# Substitutions in a minibinder against an IS110-like transposase protein

Target sequence: MQVTFGIDVSKFTSTICELISKSKNELTITNDCSGFIQLLKELSAFSKHPQIIFEATGVYSRRLQAFLKIMTMIM

Starting binder sequence: NGEVDFSGMTDDELIEFAKRNPNYAVGSLDPGRHKRVMKKLIKKLEKIAEKISDPDEWLIEFKEAAKEAKEEIKELEQ

Structure prediction before any mutation:
């Protein structure tokens, strides 16, 4: 079973859409240290390899982009 | 443009979308084999966030902590 996270970035928050098979769940985080830690905890809770997809454009996405690139480095 | 709705896409459709759209990044994580390392990393990052509120400075510390976690994972895989 594949888990995919789609991320929509806005000025102060990002909405993460968790797609597990055909089920949809949403998580909203702040675009700061505590929000990124929350996202890391969510991603690390899965026993399968979640795939993460996000739009790497706009000024508001640069911190989230940096966070996610660092996470992929651990793999 | 942030108008793409991922909620209607299958896993295969998301993968094909990322291949056609180079401005999108795709990655994966295998947390199941390294949960202890990941828990340790998370605790370290929480402590850093108590001292550093600037997300840009915190991300620098995260990068350094992530390098340490990667090296620990490499040692476990030997």
């Amino acid at each position: 079973m594949q888990v995919t996270f789609g991320i929509d970035v806005s000025k102060f928050t990002s909405t993460i859409c968790e797609l597990i098979s055909k089920s949809k769940n949403e998580l909203t985080i702040t675009n700061d240290c505590s929000g990124f830690i929350q996202l890391l905890k969510e991603l690390s809770a899965f026993s399968k390899h979640p795939q993460i997809i996000f739009e790497a454009t706009g000024v508001y996405s640069r911190r989230l982009q940096a966070f996610l690139k660092i996470m992929t480095m651990i793999m | 443009n942030g108008e793409v709705d991922f909620s209607g896409m299958t896993d295969d459709e998301l993968i094909e979308f990322a291949k056609r759209n180079p401005n999108y990044a795709v990655g994966s994580l295998d947390p199941g084999r390294h949960k202890r390392v990941m828990k340790k990393l998370i605790k370290k990052l929480e402590k850093i966030a108590e001292k550093i509120s600037d997300p840009d400075e915190w991300l620098i510390e995260f990068k350094e902590a992530a390098k340490e976690a990667k090296e620990e994972i490499k040692e476990l895989e030997q």

The target is a transposase IS110-like N-terminal domain-containing protein from Lactobacillales, possibly shown as a single domain. The strand of the 78-residue binder pairs with target residues I52 to F54, and its helix 1 lies over target T4 and I53. Binder helices 2 and 3 meet a largely hydrophobic helical surface that includes target F36, I37, L40, F67 and I70.

All structures and binding effects here are computed predictions, not measurements. Each trial is compared with the working design, the best one up to that point.

## Trial 1: P55L

Binder P55, in helix 3, rests against target D32 and R63. Following P55L, the binder is predicted to bind more strongly.

Leucine keeps both neighbors and reaches target F36. The added nonpolar contact may help in this setting, although contacts also shift elsewhere. P55L enters the working design.

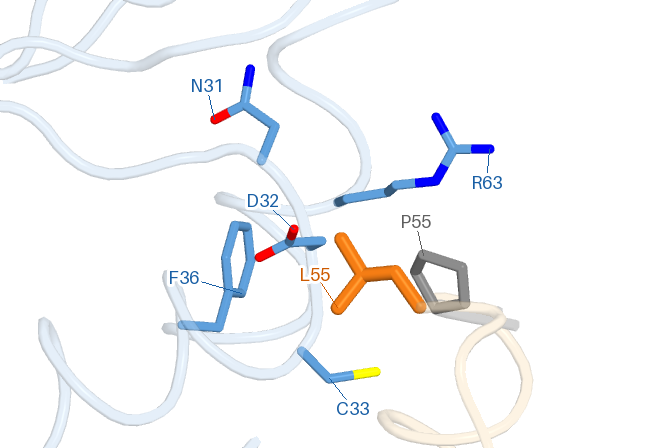
P55L near target D32, F36 and R63, with the old side chain gray, the new one orange and target residues blue. Here and below, any dashes link polar atoms that lie close in one sampled model; the discussion ignores those that don't recur across predictions.

## Trial 2: G27I

G27, in the binder strand, makes a backbone hydrogen bond with target I52. Introduced into the binder, G27I gives an improved predicted affinity.

The hydrogen bond survives, and isoleucine meets target F54 and L68. A branched hydrophobic side chain suits a strand and probably fills space that glycine leaves empty. G27I is carried forward.

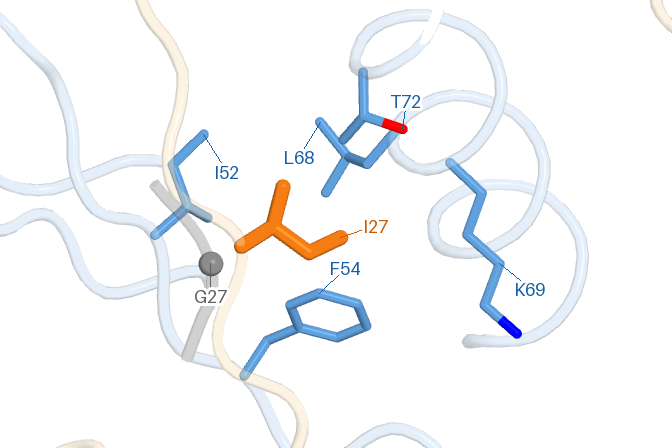
G27I with target I52, F54 and L68.

## Trial 3: A25V/L59Y

Binder A25 pairs with the backbone of target F54 and touches that residue, while L59 in helix 3 contacts target F36, R63 and F67. On a quick pass, A25V/L59Y seems to hurt predicted binding.

Valine adds target A56. Tyrosine loses F36, reaches A66 and I70, and hydrogen bonds to the target backbone, while helix 3 loses some contact with target F67 and M73. The larger ring may displace the helix, but either substitution could be responsible. Neither is kept.

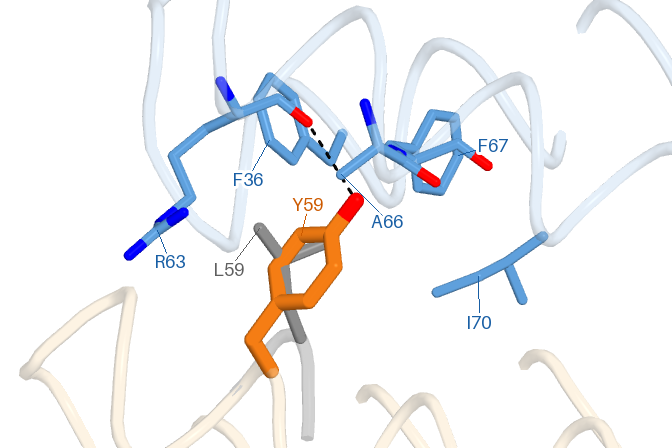
L59Y among target F36, R63, A66, F67 and I70.

## Trial 4: I15T

I15, in binder helix 1, only grazes target Q51. Following I15T, the binder is expected to bind about as strongly as before.

Threonine has no persistent target contact, and there was probably little to lose in this pose. The working design retains I15.

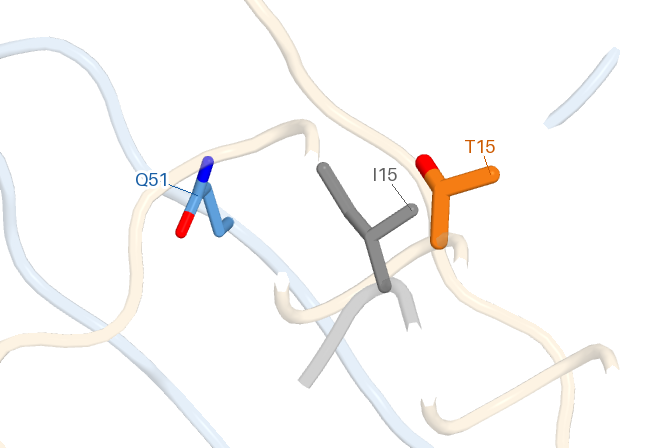
I15T beside target Q51.

## Trial 5: S28G/L55V

Binder strand residue S28 hydrogen bonds to target Q51, and L55 contacts target D32, C33, F36 and R63. Introduced together, S28G/L55V leave the predicted affinity roughly conserved.

Glycine gives up the hydrogen bond, and valine keeps all of leucine's neighbors except C33. Neither lost contact looks essential, though opposing effects could cancel. The pair is set aside.

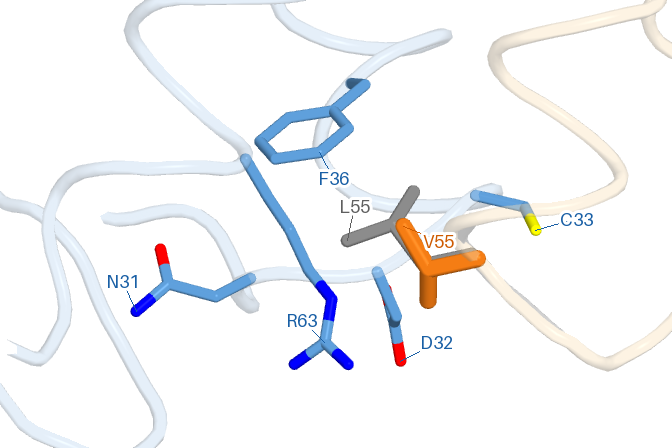
L55V with target D32, C33, F36 and R63.

## Trial 6: N1D/Y24F

N1, at the binder's terminus, has no lasting target contact, while Y24 in the strand lies against target I53, F54 and E55. At first look, N1D/Y24F seems binding-neutral in the model.

Aspartate also stays off the target. Phenylalanine loses I53 but keeps F54 and E55, suggesting that the tyrosine hydroxyl is dispensable. The working design is unchanged.

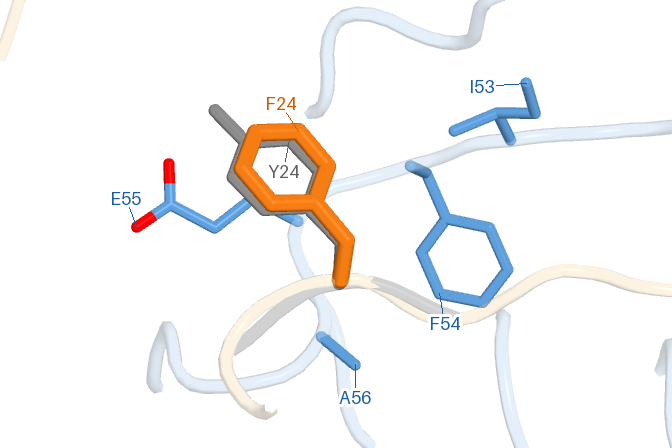
Y24F against target I53, F54 and E55.

## Trial 7: A49L

A49, in binder helix 2, brushes target C33 and I37. Following A49L, predicted binding is about as strong as before.

Leucine contacts target C33 and S34, perhaps too peripherally to bury much hydrophobic surface. It is not adopted.

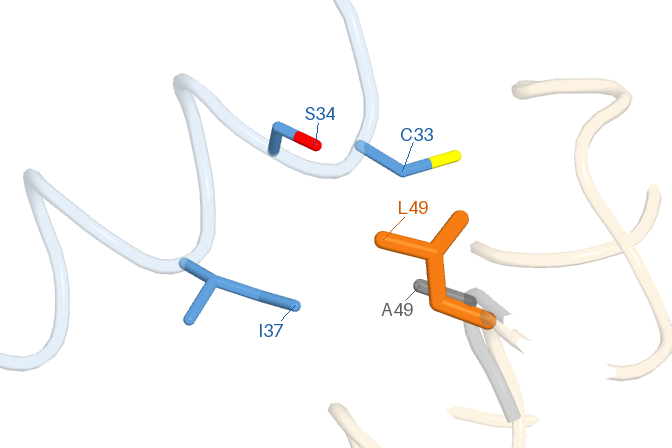
A49L near target C33, S34 and I37.

## Trial 8: E46W

E46, also in helix 2, touches target I37 and forms a salt bridge with target K41. Introduced into the binder, E46W gives a computed affinity that is essentially conserved.

Tryptophan lies against S34 and I37 and gives up the salt bridge. The added surface may offset the lost charge pair, or neither may matter much. E46 stays.

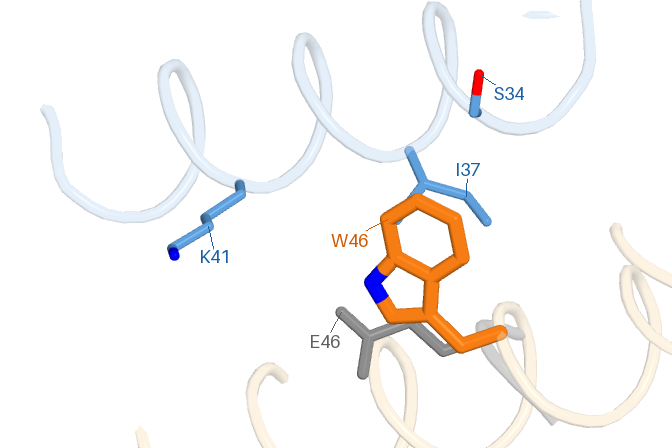
E46W with target S34, I37 and K41.

## Trial 9: D11E

D11, in binder helix 1, contacts target Q2 and Q51. A quick pass on D11E suggests little change in predicted binding.

Glutamate keeps the charge but only skims those glutamines, so close contact with them probably contributes little. D11 is retained.

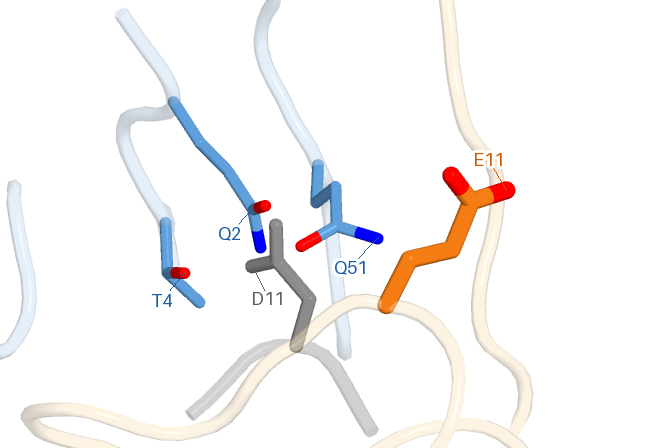
D11E near target Q2, T4 and Q51.

## Trial 10: K63R

K63, in binder helix 3, leans on target I70. Following K63R, the binder is predicted to bind about as well as before.

Arginine makes the same contact, plausibly because both residues offer an aliphatic stem to the isoleucine. The working design keeps K63.

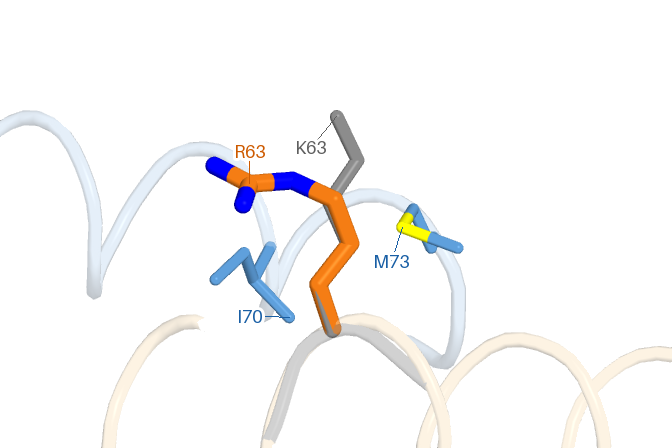
K63R beside target I70 and M73.

## Trial 11: Y24K

Binder Y24 lies across target strand residues I53, F54 and E55. Introduced into the binder, Y24K gives a compromised predicted affinity.

Lysine forms a salt bridge with E55 but loses F54, and binder F17 loses target I53. Given that phenylalanine is tolerated, aromatic packing seems worth more here than an exposed charge pair. Y24K is dropped.

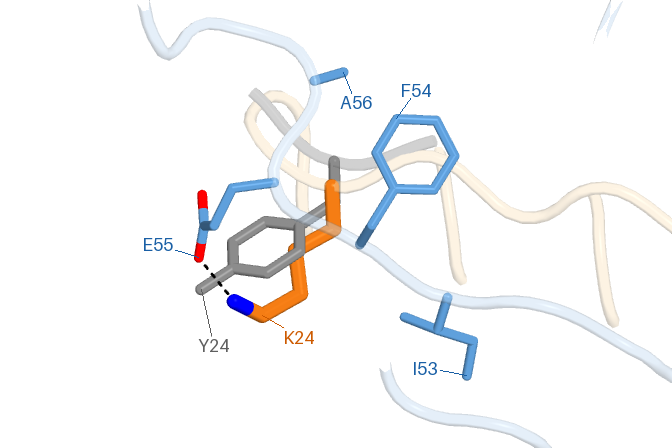
Y24K with target I53, F54 and E55.

## Trial 12: D54F/L55H

D54, in the binder loop before helix 3, just reaches target C33, while L55 contacts target D32, C33, F36 and R63. In the model, D54F/L55H seems to hurt binding severely.

Phenylalanine finds no stable target contact. Histidine hydrogen bonds to R63 but loses C33 and F36. Its polar ring may fit poorly, or removing the aspartate may destabilize the start of the helix; this trial cannot separate the two. Both are discarded.

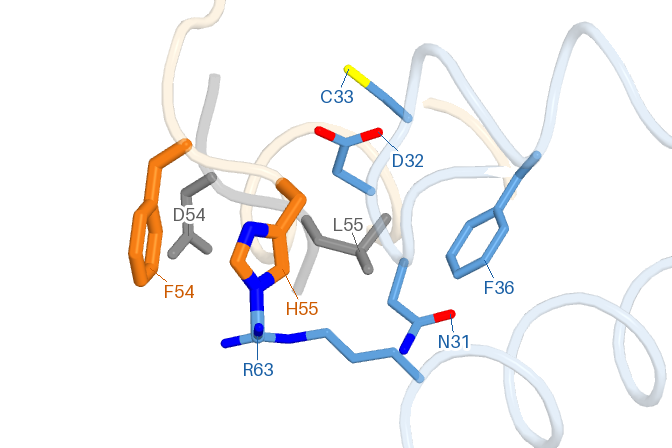
D54F/L55H near target D32, C33, F36 and R63.

## Trial 13: N23H

N23, in the loop before the binder strand, makes a backbone hydrogen bond with target A56. Following N23H, expected binding strength is about the same.

Histidine preserves that bond, which likely depends little on the side chain. N23 remains.

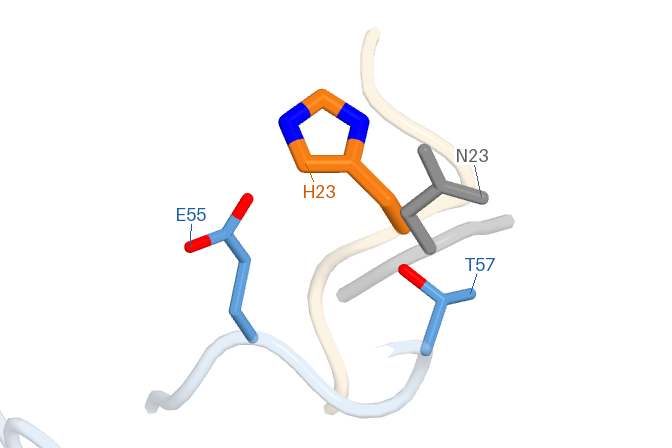
N23H near target E55 and T57.

## Trial 14: F6A

F6, in the binder's N-terminal loop, sits against target L19 and I53. Introduced into the binder, F6A improves the predicted affinity.

Alanine makes only faint contact with L19, and binder P31 gains target M75. These contacts do not readily explain the gain, though removing the ring may let the binder settle differently. F6A joins the working design.

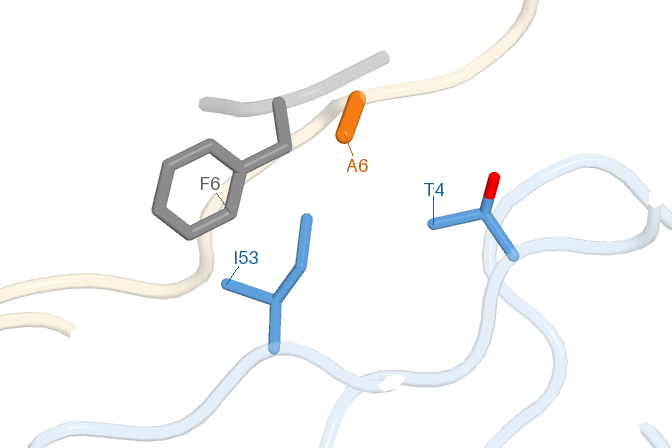
F6A near target T4 and I53, with the old binder laid onto the new pose.

## Trial 15: G2P/L55P

G2, near the binder's terminus, has no regular target contact, while L55 meets target D32, C33, F36 and R63. On a quick pass, G2P/L55P seems to help predicted binding.

P2 stays off the target. The restored P55 keeps only D32 and R63, and binder I27 loses target F54, so the contacts do not account for the gain. Proline may stiffen the terminus or suit the start of helix 3, but neither substitution can be credited alone. Reaching F36 from position 55 is evidently optional. Both are carried forward.

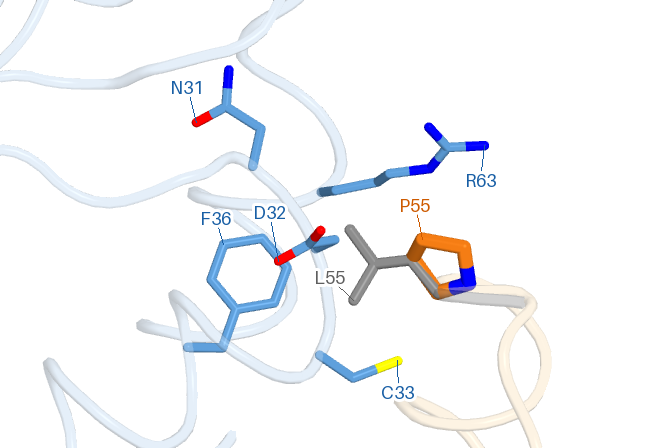
L55P with target D32, C33, F36 and R63.

## Trial 16: D11Y

In the current pose, binder D11 contacts target L19 and I20 and hydrogen bonds to the I20 backbone. Following D11Y, the binder is predicted to bind more weakly.

Tyrosine loses these contacts and only grazes target Q2 and Q51, while binder I15 loses target T4, L19 and I20. The bulky, uncharged ring probably shifts helix 1 off this patch. D11 stays.

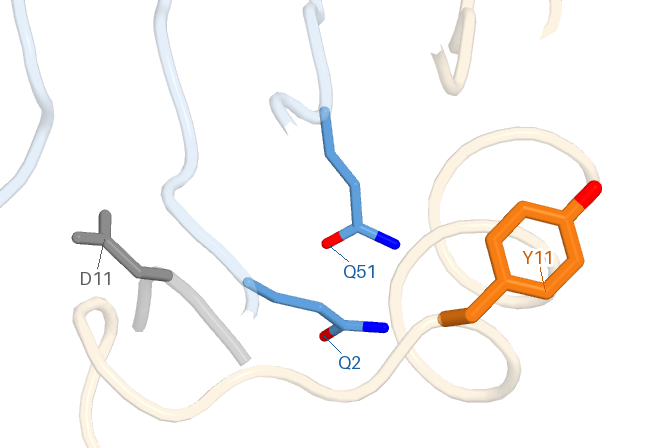
D11Y near target Q2 and Q51, with the old binder laid onto the new pose.

## Trial 17: W58L

W58, in binder helix 3, nestles against target C33, F36 and I37. Introduced into the binder, W58L lowers the predicted affinity.

Leucine keeps C33 and I37 but loses F36, and binder E46 loses target I37. The smaller side chain probably underfills this hydrophobic patch. W58 is retained.

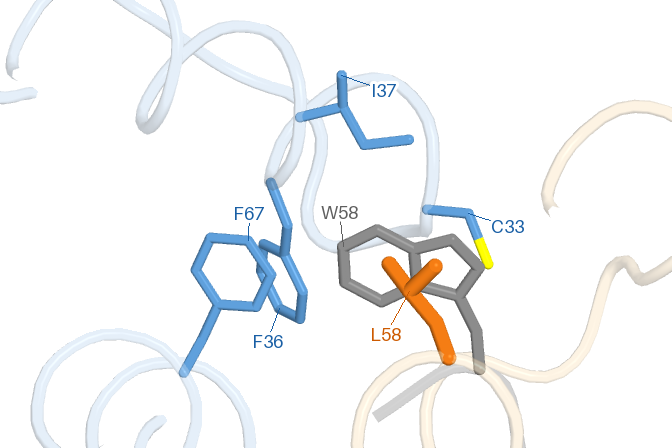
W58L with target C33, F36, I37 and F67.

## The final design

The best design overall comes from trial 15 and carries G2P/F6A/G27I, with position 55 back at proline. It is predicted to bind far better than the starting binder, and its interface is modeled with confidence.

Final binder sequence: NPEVDASGMTDDELIEFAKRNPNYAVISLDPGRHKRVMKKLIKKLEKIAEKISDPDEWLIEFKEAAKEAKEEIKELEQ

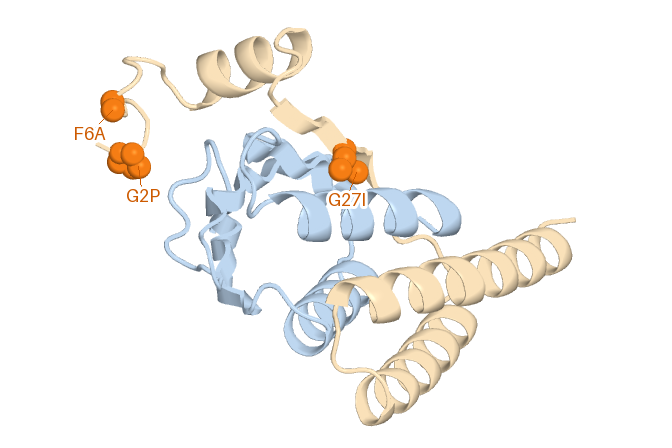
The final complex, with the target pale blue, the binder pale orange and side chains that differ from the start as orange spheres.

## What this target wants from a binder

The predictions favor a binder strand that pairs with the target's exposed strand edge, with binder N23, A25, I27 and L29 bonding to the backbones of target A56, F54, I52 and P50. They favor an aromatic ring at binder position 24 and a branched hydrophobic side chain at 27, facing target L68.

On the helical surface, the models favor a large aromatic at binder position 58 against target F36. Binder I42, L59 and F62 extend the hydrophobic contact, and D56 forms salt bridges with target R62 and R63, though none of these is tested alone. Position 55 accommodates proline, leucine or valine, with the preference apparently depending on the rest of the sequence.

Near the N-terminus, the predictions favor alanine over phenylalanine at binder position 6, and aspartate at 11 in the final pose. The substitutions tried at 23, 46, 49 and 63 make little difference. The changes to avoid are Y24K, D11Y, W58L, A25V/L59Y and especially D54F/L55H. In these models, a new salt bridge or hydrogen bond does not guarantee a gain when nonpolar packing is lost along with it.